The target, a DUF4783 domain-containing protein from the Bacteroidota/Chlorobiota group, had the sequence: MKTSLNIFLLVVLFFGAMSQSYAQDKFEDEPQVIFNKIESGIKEFDVNRFSDYFQSETFVSFINGVSGSFSSNQLFFIVQDFINSYKPISFRITKISSGPQYSFATGFYNYSYEGIKGVAKFYISLKTENGSWRISQISIN

The starting design, a 75-residue minibinder, had the sequence: NDDEEELERLEEKIRREFEIAAKLLEDIEDIAELLANSDDEDDNKKIAKQIAILMEFLYDRLEEIVRLVREYAAV

The site lay across the target's strands, where aromatic residues (F59, Y102, F104, Y123) sat among polar ones (S125, K127, S136, Q137, N141), beside a loop comprising G99, P100 and Q101. The binder met it with two helices, using positions 16 to 34 of the first and 43 to 57 of the second. All structures and binding outcomes were computed, and none was measured. Each mutant was made from, and compared with, the best design at that point, termed the parent sequence.

Predicted affinity following R16F/I31S turned out far lower. In the binder's first helix, R16 had hydrogen-bonded to target N141 and I31 had rested against target Y102. Phenylalanine cannot form that bond and serine offers little nonpolar surface, but the mutant could not be placed reliably on the target, so either explanation remained conjecture.

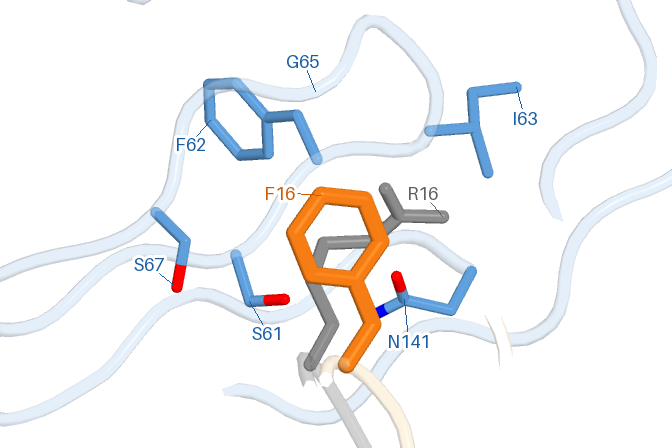
R16F near target S61, F62 and N141, with the old side chain in gray, the new one in orange and target residues in blue. Each close-up shows one of several predicted models, with close polar atoms joined by dashes; the text counts only contacts that most of the models share.

With I20V/Q50I in place, modelled binding was much weaker than for the parent sequence. Binder I20 had lain against target S61, which the shorter valine only grazed. In the second helix, binder Q50 had hydrogen-bonded to the backbone of target Y102 and touched F104, whereas isoleucine met target S98 and G99. Binder D43 also left target P100, and new contacts from binder R16 evidently did not compensate.

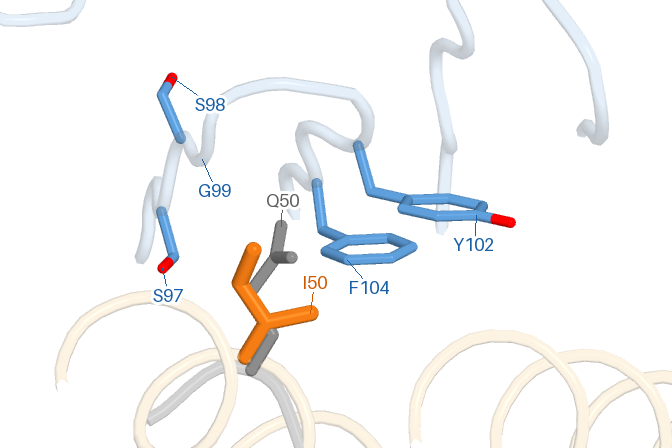
Q50I near target S98, G99, Y102 and F104, with the old binder laid onto the new pose.

Owing to D27N/R61F, the complex was predicted to weaken greatly. The neutral asparagine hydrogen-bonded to target Y102 and Q137 but gave up the aspartate's salt bridge with K127. In the second helix, an arginine that had skimmed target K121 became a phenylalanine against target N141. Losing either charge, or placing a ring by a polar residue, may have been costly.

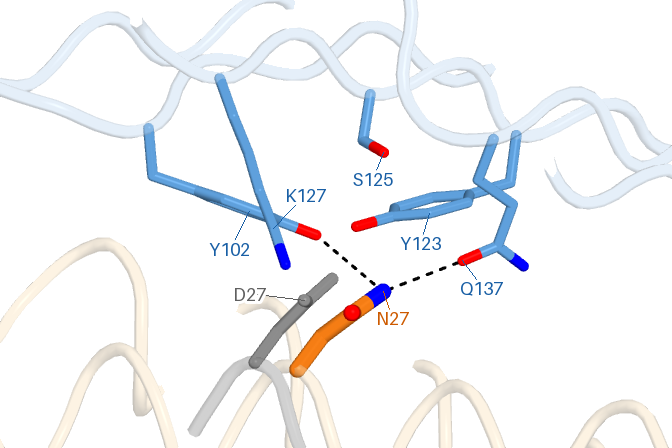
D27N beside target Y102, K127 and Q137.

The computed effect of L34Q/Q50A on binding was strongly negative. Glutamine at binder position 34 scarcely reached target Q101 and Y102, which the leucine had covered. Alanine at 50 still touched target F104 but could not bond to the Y102 backbone. Binder D43 and I47 both lost target P100, suggesting a looser hold on the loop.

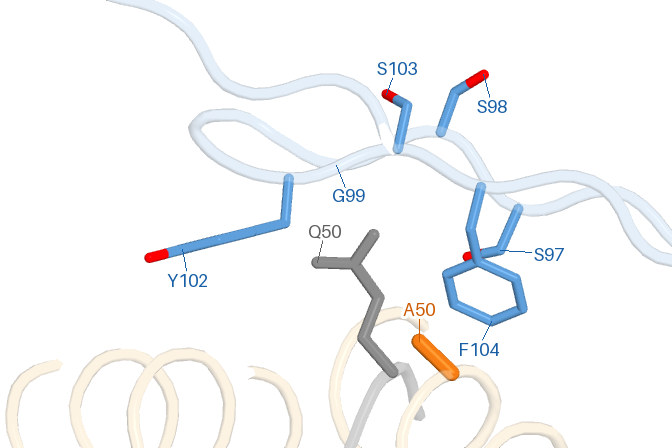
Q50A beside target S97, Y102 and F104.

The E19R/I20F mutant was predicted to engage the target more strongly than the parent sequence did. Binder R19 kept the hydrogen bond to target S67 and also lay along F59, while binder F20 reached target Y123, S139 and N141 in place of S61. The larger side chains plausibly covered the strands more fully, outweighing losses that included the salt bridge from binder D27 to target K127. Both mutations were carried forward.

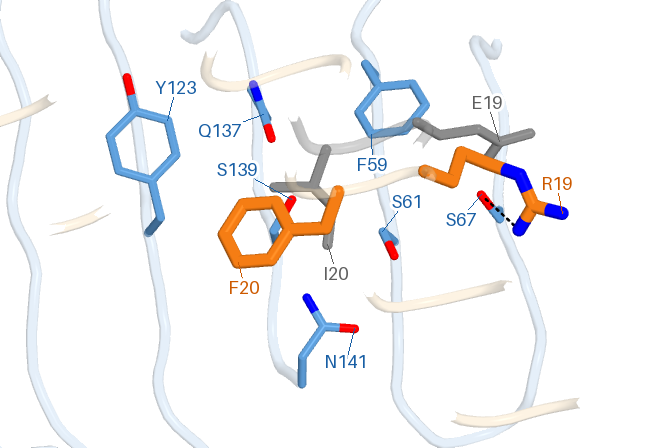
E19R/I20F among target F59, S67, Y123, S139 and N141.

Expected affinity following F20I/L34T was essentially unchanged, and the parent sequence was retained. Isoleucine at binder position 20 returned to target S61, and threonine at 34 added a hydrogen bond to target Q101. That bond, with new contacts from binder K23 to target S136 and Q137, may have offset the loss of the ring.

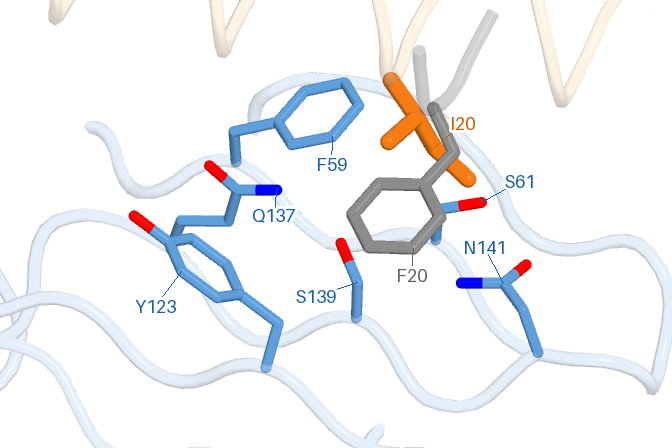
F20I among target S61, Y123, S139 and N141.

With Q50E/D60E in place, predicted binding was weaker. Glutamate at binder position 50 hydrogen-bonded to the target backbone at G99 instead of Y102, while position 60 kept its salt bridge with target K121. Unlike glutamine, a charged glutamate cannot donate a hydrogen bond, which may explain the change of partner, although the longer side chain at 60 could also have carried a cost.

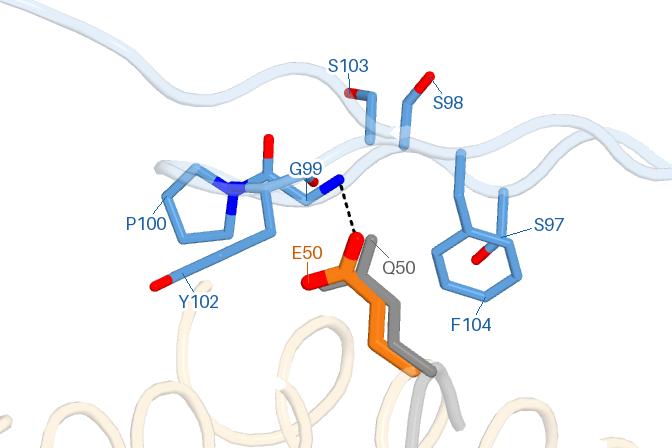
Q50E beside target G99, Y102 and F104.

As a result of L24A/L34Q, the modelled complex weakened. Binder L24 had leaned on target Y123, but alanine made no lasting contact, and the glutamine at 34 remained against target Q101. Binder D60 also lost its salt bridge with target K121. Both mutations removed nonpolar surface from the first helix, a likely source of the decline.

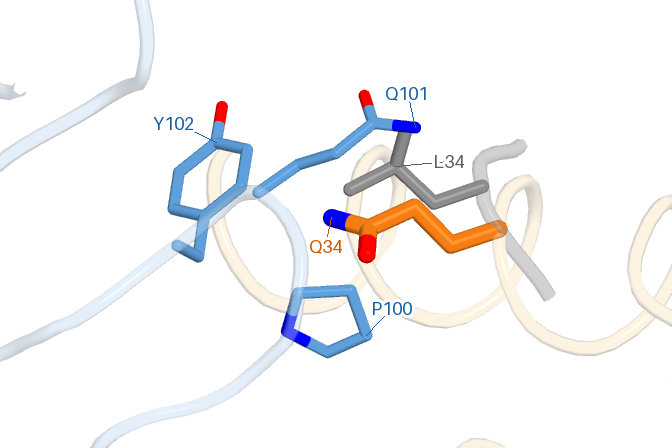
L34Q beside target P100, Q101 and Y102.

The predicted effect of N1D/D60E on binding was negative. The binder's first residue had no persistent target contact in either form, and either acid at position 60 paired with target K121. Apart from binder R19 leaving target F59, the contacts offered little explanation.

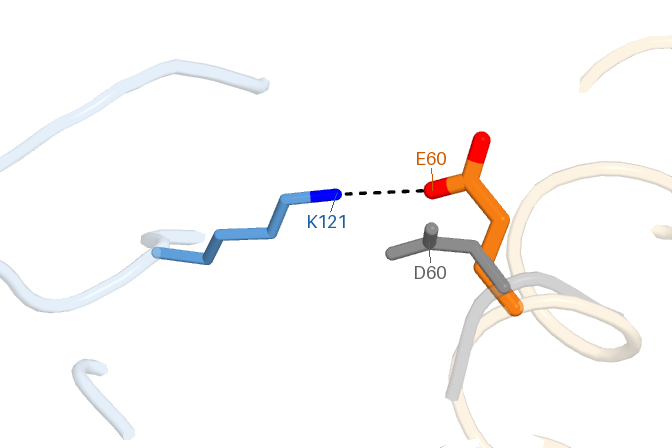
D60E beside target K121.

The K23V/Q50I mutant was computed to engage the target far less strongly than the parent sequence did. Binder K23 had stretched along target F59, and Q50 had bonded to the backbone of target Y102. The β-branched replacements lack polar tips and have less reach, which may have mattered, but no trustworthy arrangement of the complex emerged to show their contacts.

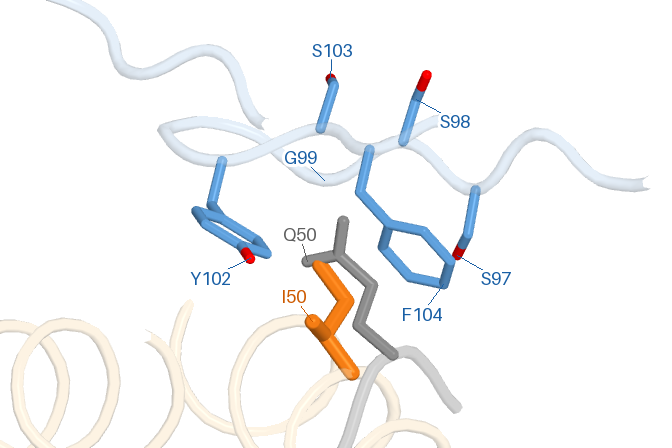
Q50I near target S97, Y102 and F104.

Modelled affinity following R16N/D27E turned out higher. Binder N16 exchanged the arginine's contact with target I63 for a hydrogen bond to the F62 backbone and a contact with G65. Binder E27 stayed against target Y102 and hydrogen-bonded to Y123, S125 and S136, where aspartate had bonded to Y102 and Y123. The extra methylene apparently brought the carboxylate within reach of a cluster of hydroxyls. Both mutations entered the parent sequence, their separate contributions unresolved.

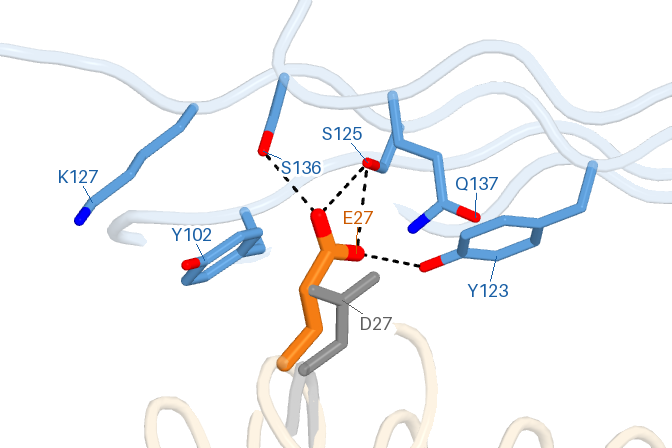
D27E among target Y102, Y123, S125 and S136.

With N16R/Q50L in place, binding was expected to be far weaker. Arginine at binder position 16 kept the bond to the backbone of target F62. Leucine at 50 fitted against target S97, Y102 and F104 but forfeited the Y102 backbone bond, and binder I53 lost touch with target K95. These losses along the second helix may have been important in this background.

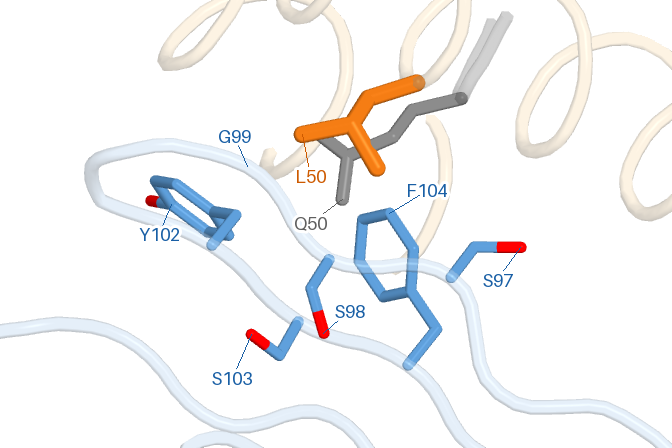
Q50L beside target S97, Y102 and F104.

Owing to N16R/I47R, the complex was predicted to strengthen. Binder R16 traded the asparagine's backbone bond for one to target N141 and lay across F62, G65 and S67. Binder R47 preserved the isoleucine's contact with target P100 and added a hydrogen bond to Q101. Arginine's aliphatic stem and polar tip seemed well matched to a proline adjoining a glutamine, although neither mutation was tested alone. Both were carried forward.

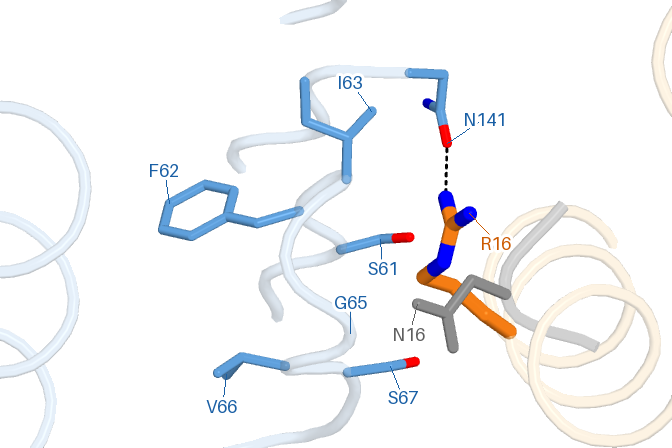
N16R among target F62, G65, S67 and N141.

The effect of E17A/R47K on computed binding was negative. Lysine at binder position 47 still touched target P100 but made no bond to Q101, and alanine at 17 lost only a glancing contact with target N141. The missing hydrogen bond was the more evident explanation, though not an isolated one.

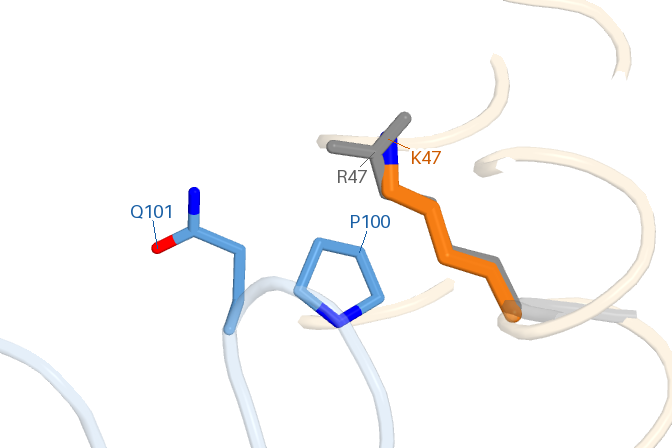
R47K beside target P100 and Q101.

The K49E/Q50L mutant was predicted to engage the target about as strongly as the parent sequence, which was kept. Binder position 49 had no regular target partner before or after. Leucine at 50 replaced hydrogen bonds to target S97 and the Y102 backbone with packing against S97, S98, Y102 and F104. Those bonds were thus dispensable here, and the contacts did not settle why the earlier mutant bearing Q50L had fared so differently.

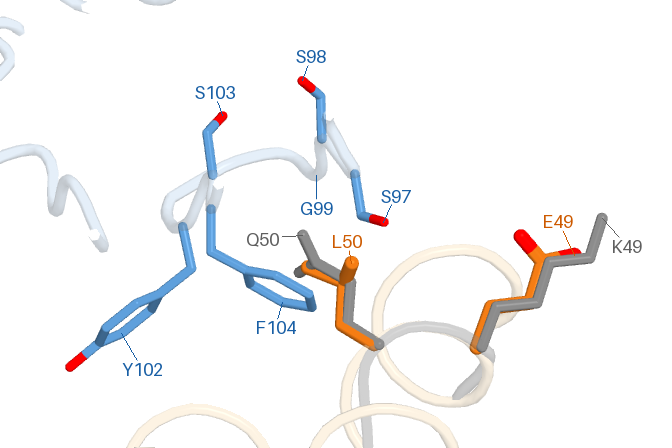
K49E/Q50L near target S97, S98, Y102 and F104.

Computed affinity following E17Q/F57Y was about the same, and neither mutation was adopted. Binder Q17 formed a hydrogen bond to target N141, which the glutamate had only brushed, without evident net benefit. Tyrosine at binder position 57 covered target F104, T106 and Y123 as phenylalanine had, suggesting that the shared ring was what counted.

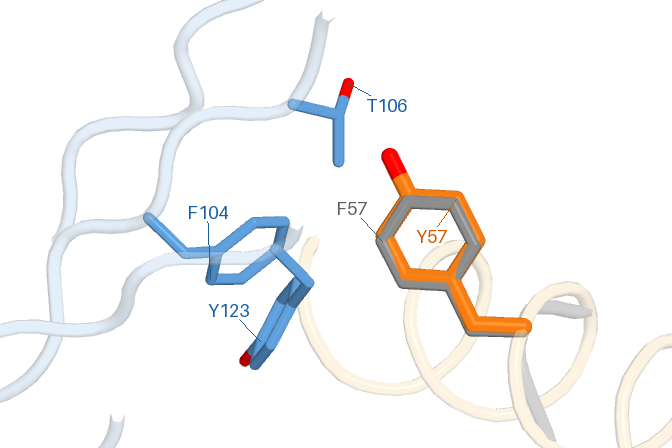
F57Y beside target F104, T106 and Y123.

With L34Y/R61A in place, predicted binding was much weaker. Binder L34 had sat against target Q101, while R61 lay only at the fringe of target N141. A bulky tyrosine may have crowded the loop, or the arginine may have mattered indirectly, but the modelled complex was too uncertain to tell.

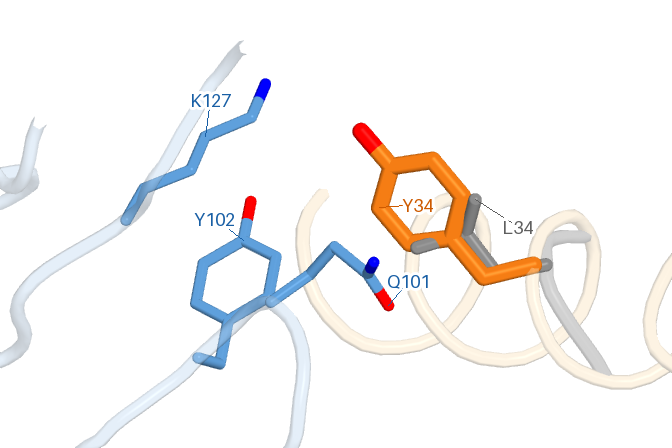
L34Y near target Q101, Y102 and K127, with the mutant laid onto the earlier design's pose.

Following K49E/F57Y, the complex was predicted to hold about as well as before, and the parent sequence stood. Binder E49 again made no sustained contact. Binder Y57 met target T106 and Y123 but no longer F104, and binder K46 gained target G99. Either aromatic residue therefore appeared acceptable at 57.

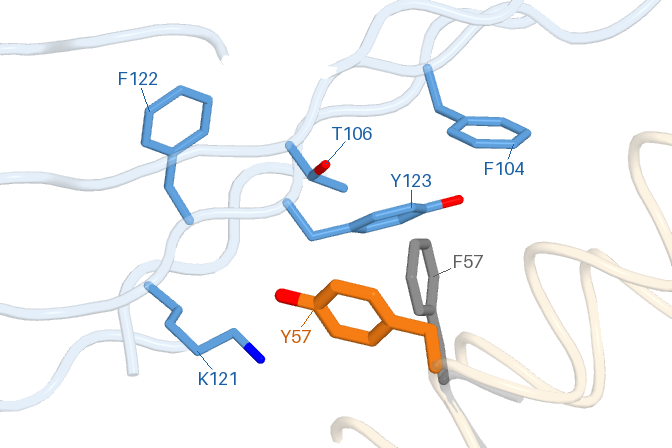
F57Y among target F104, T106, K121 and Y123.

The best design overall carried E19R/I20F/D27E/I47R, position 16 having returned to arginine. It was predicted to bind far more strongly than the starting design, with a confidently modelled interface, and had the sequence: NDDEEELERLEEKIRREFRFAAKLLEEIEDIAELLANSDDEDDNKKRAKQIAILMEFLYDRLEEIVRLVREYAAV

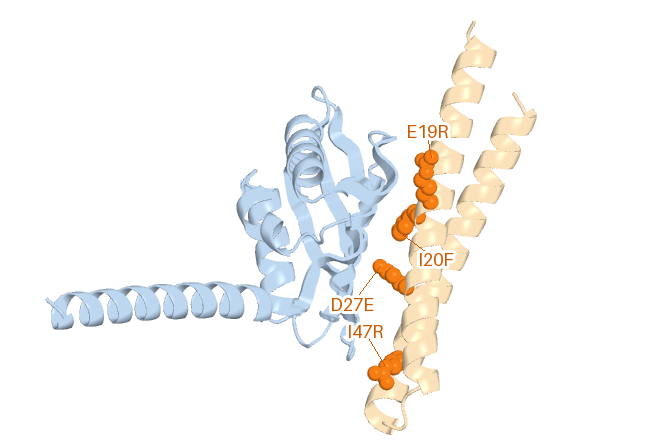
The final complex, with the target in pale blue, the binder in pale orange and side chains that differ from the start as orange spheres.

Taken together, the predictions favored a binder that covered the target's aromatic residues and reached the surrounding polar groups with long side chains. At the centre, binder F20, L24, L54 and an aromatic residue at 57 gathered around target Y123, with binder I53, L54 and F57 over target F104. Binder E27 bonded to target Y123, S125, S136 and Q137, while binder D30 paired with target K127 and joined binder I31 against target Y102. At one end, binder R16, R19 and K23 lay over the target surface around F59, F62 and S67. At the other, binder R47 held target P100 and Q101.

Glutamine was the most dependable residue at binder position 50, where leucine was tolerated in only one setting and mutants bearing isoleucine, alanine or glutamate all lost predicted affinity. The predictions also disfavored mutants with phenylalanine at 16, small residues at 24 or 31, asparagine at 27, glutamine or tyrosine at 34, glutamate at 60, or a replacement for R61. Because the mutations came in pairs, these preferences rested on combinations and remained inferences for any single position.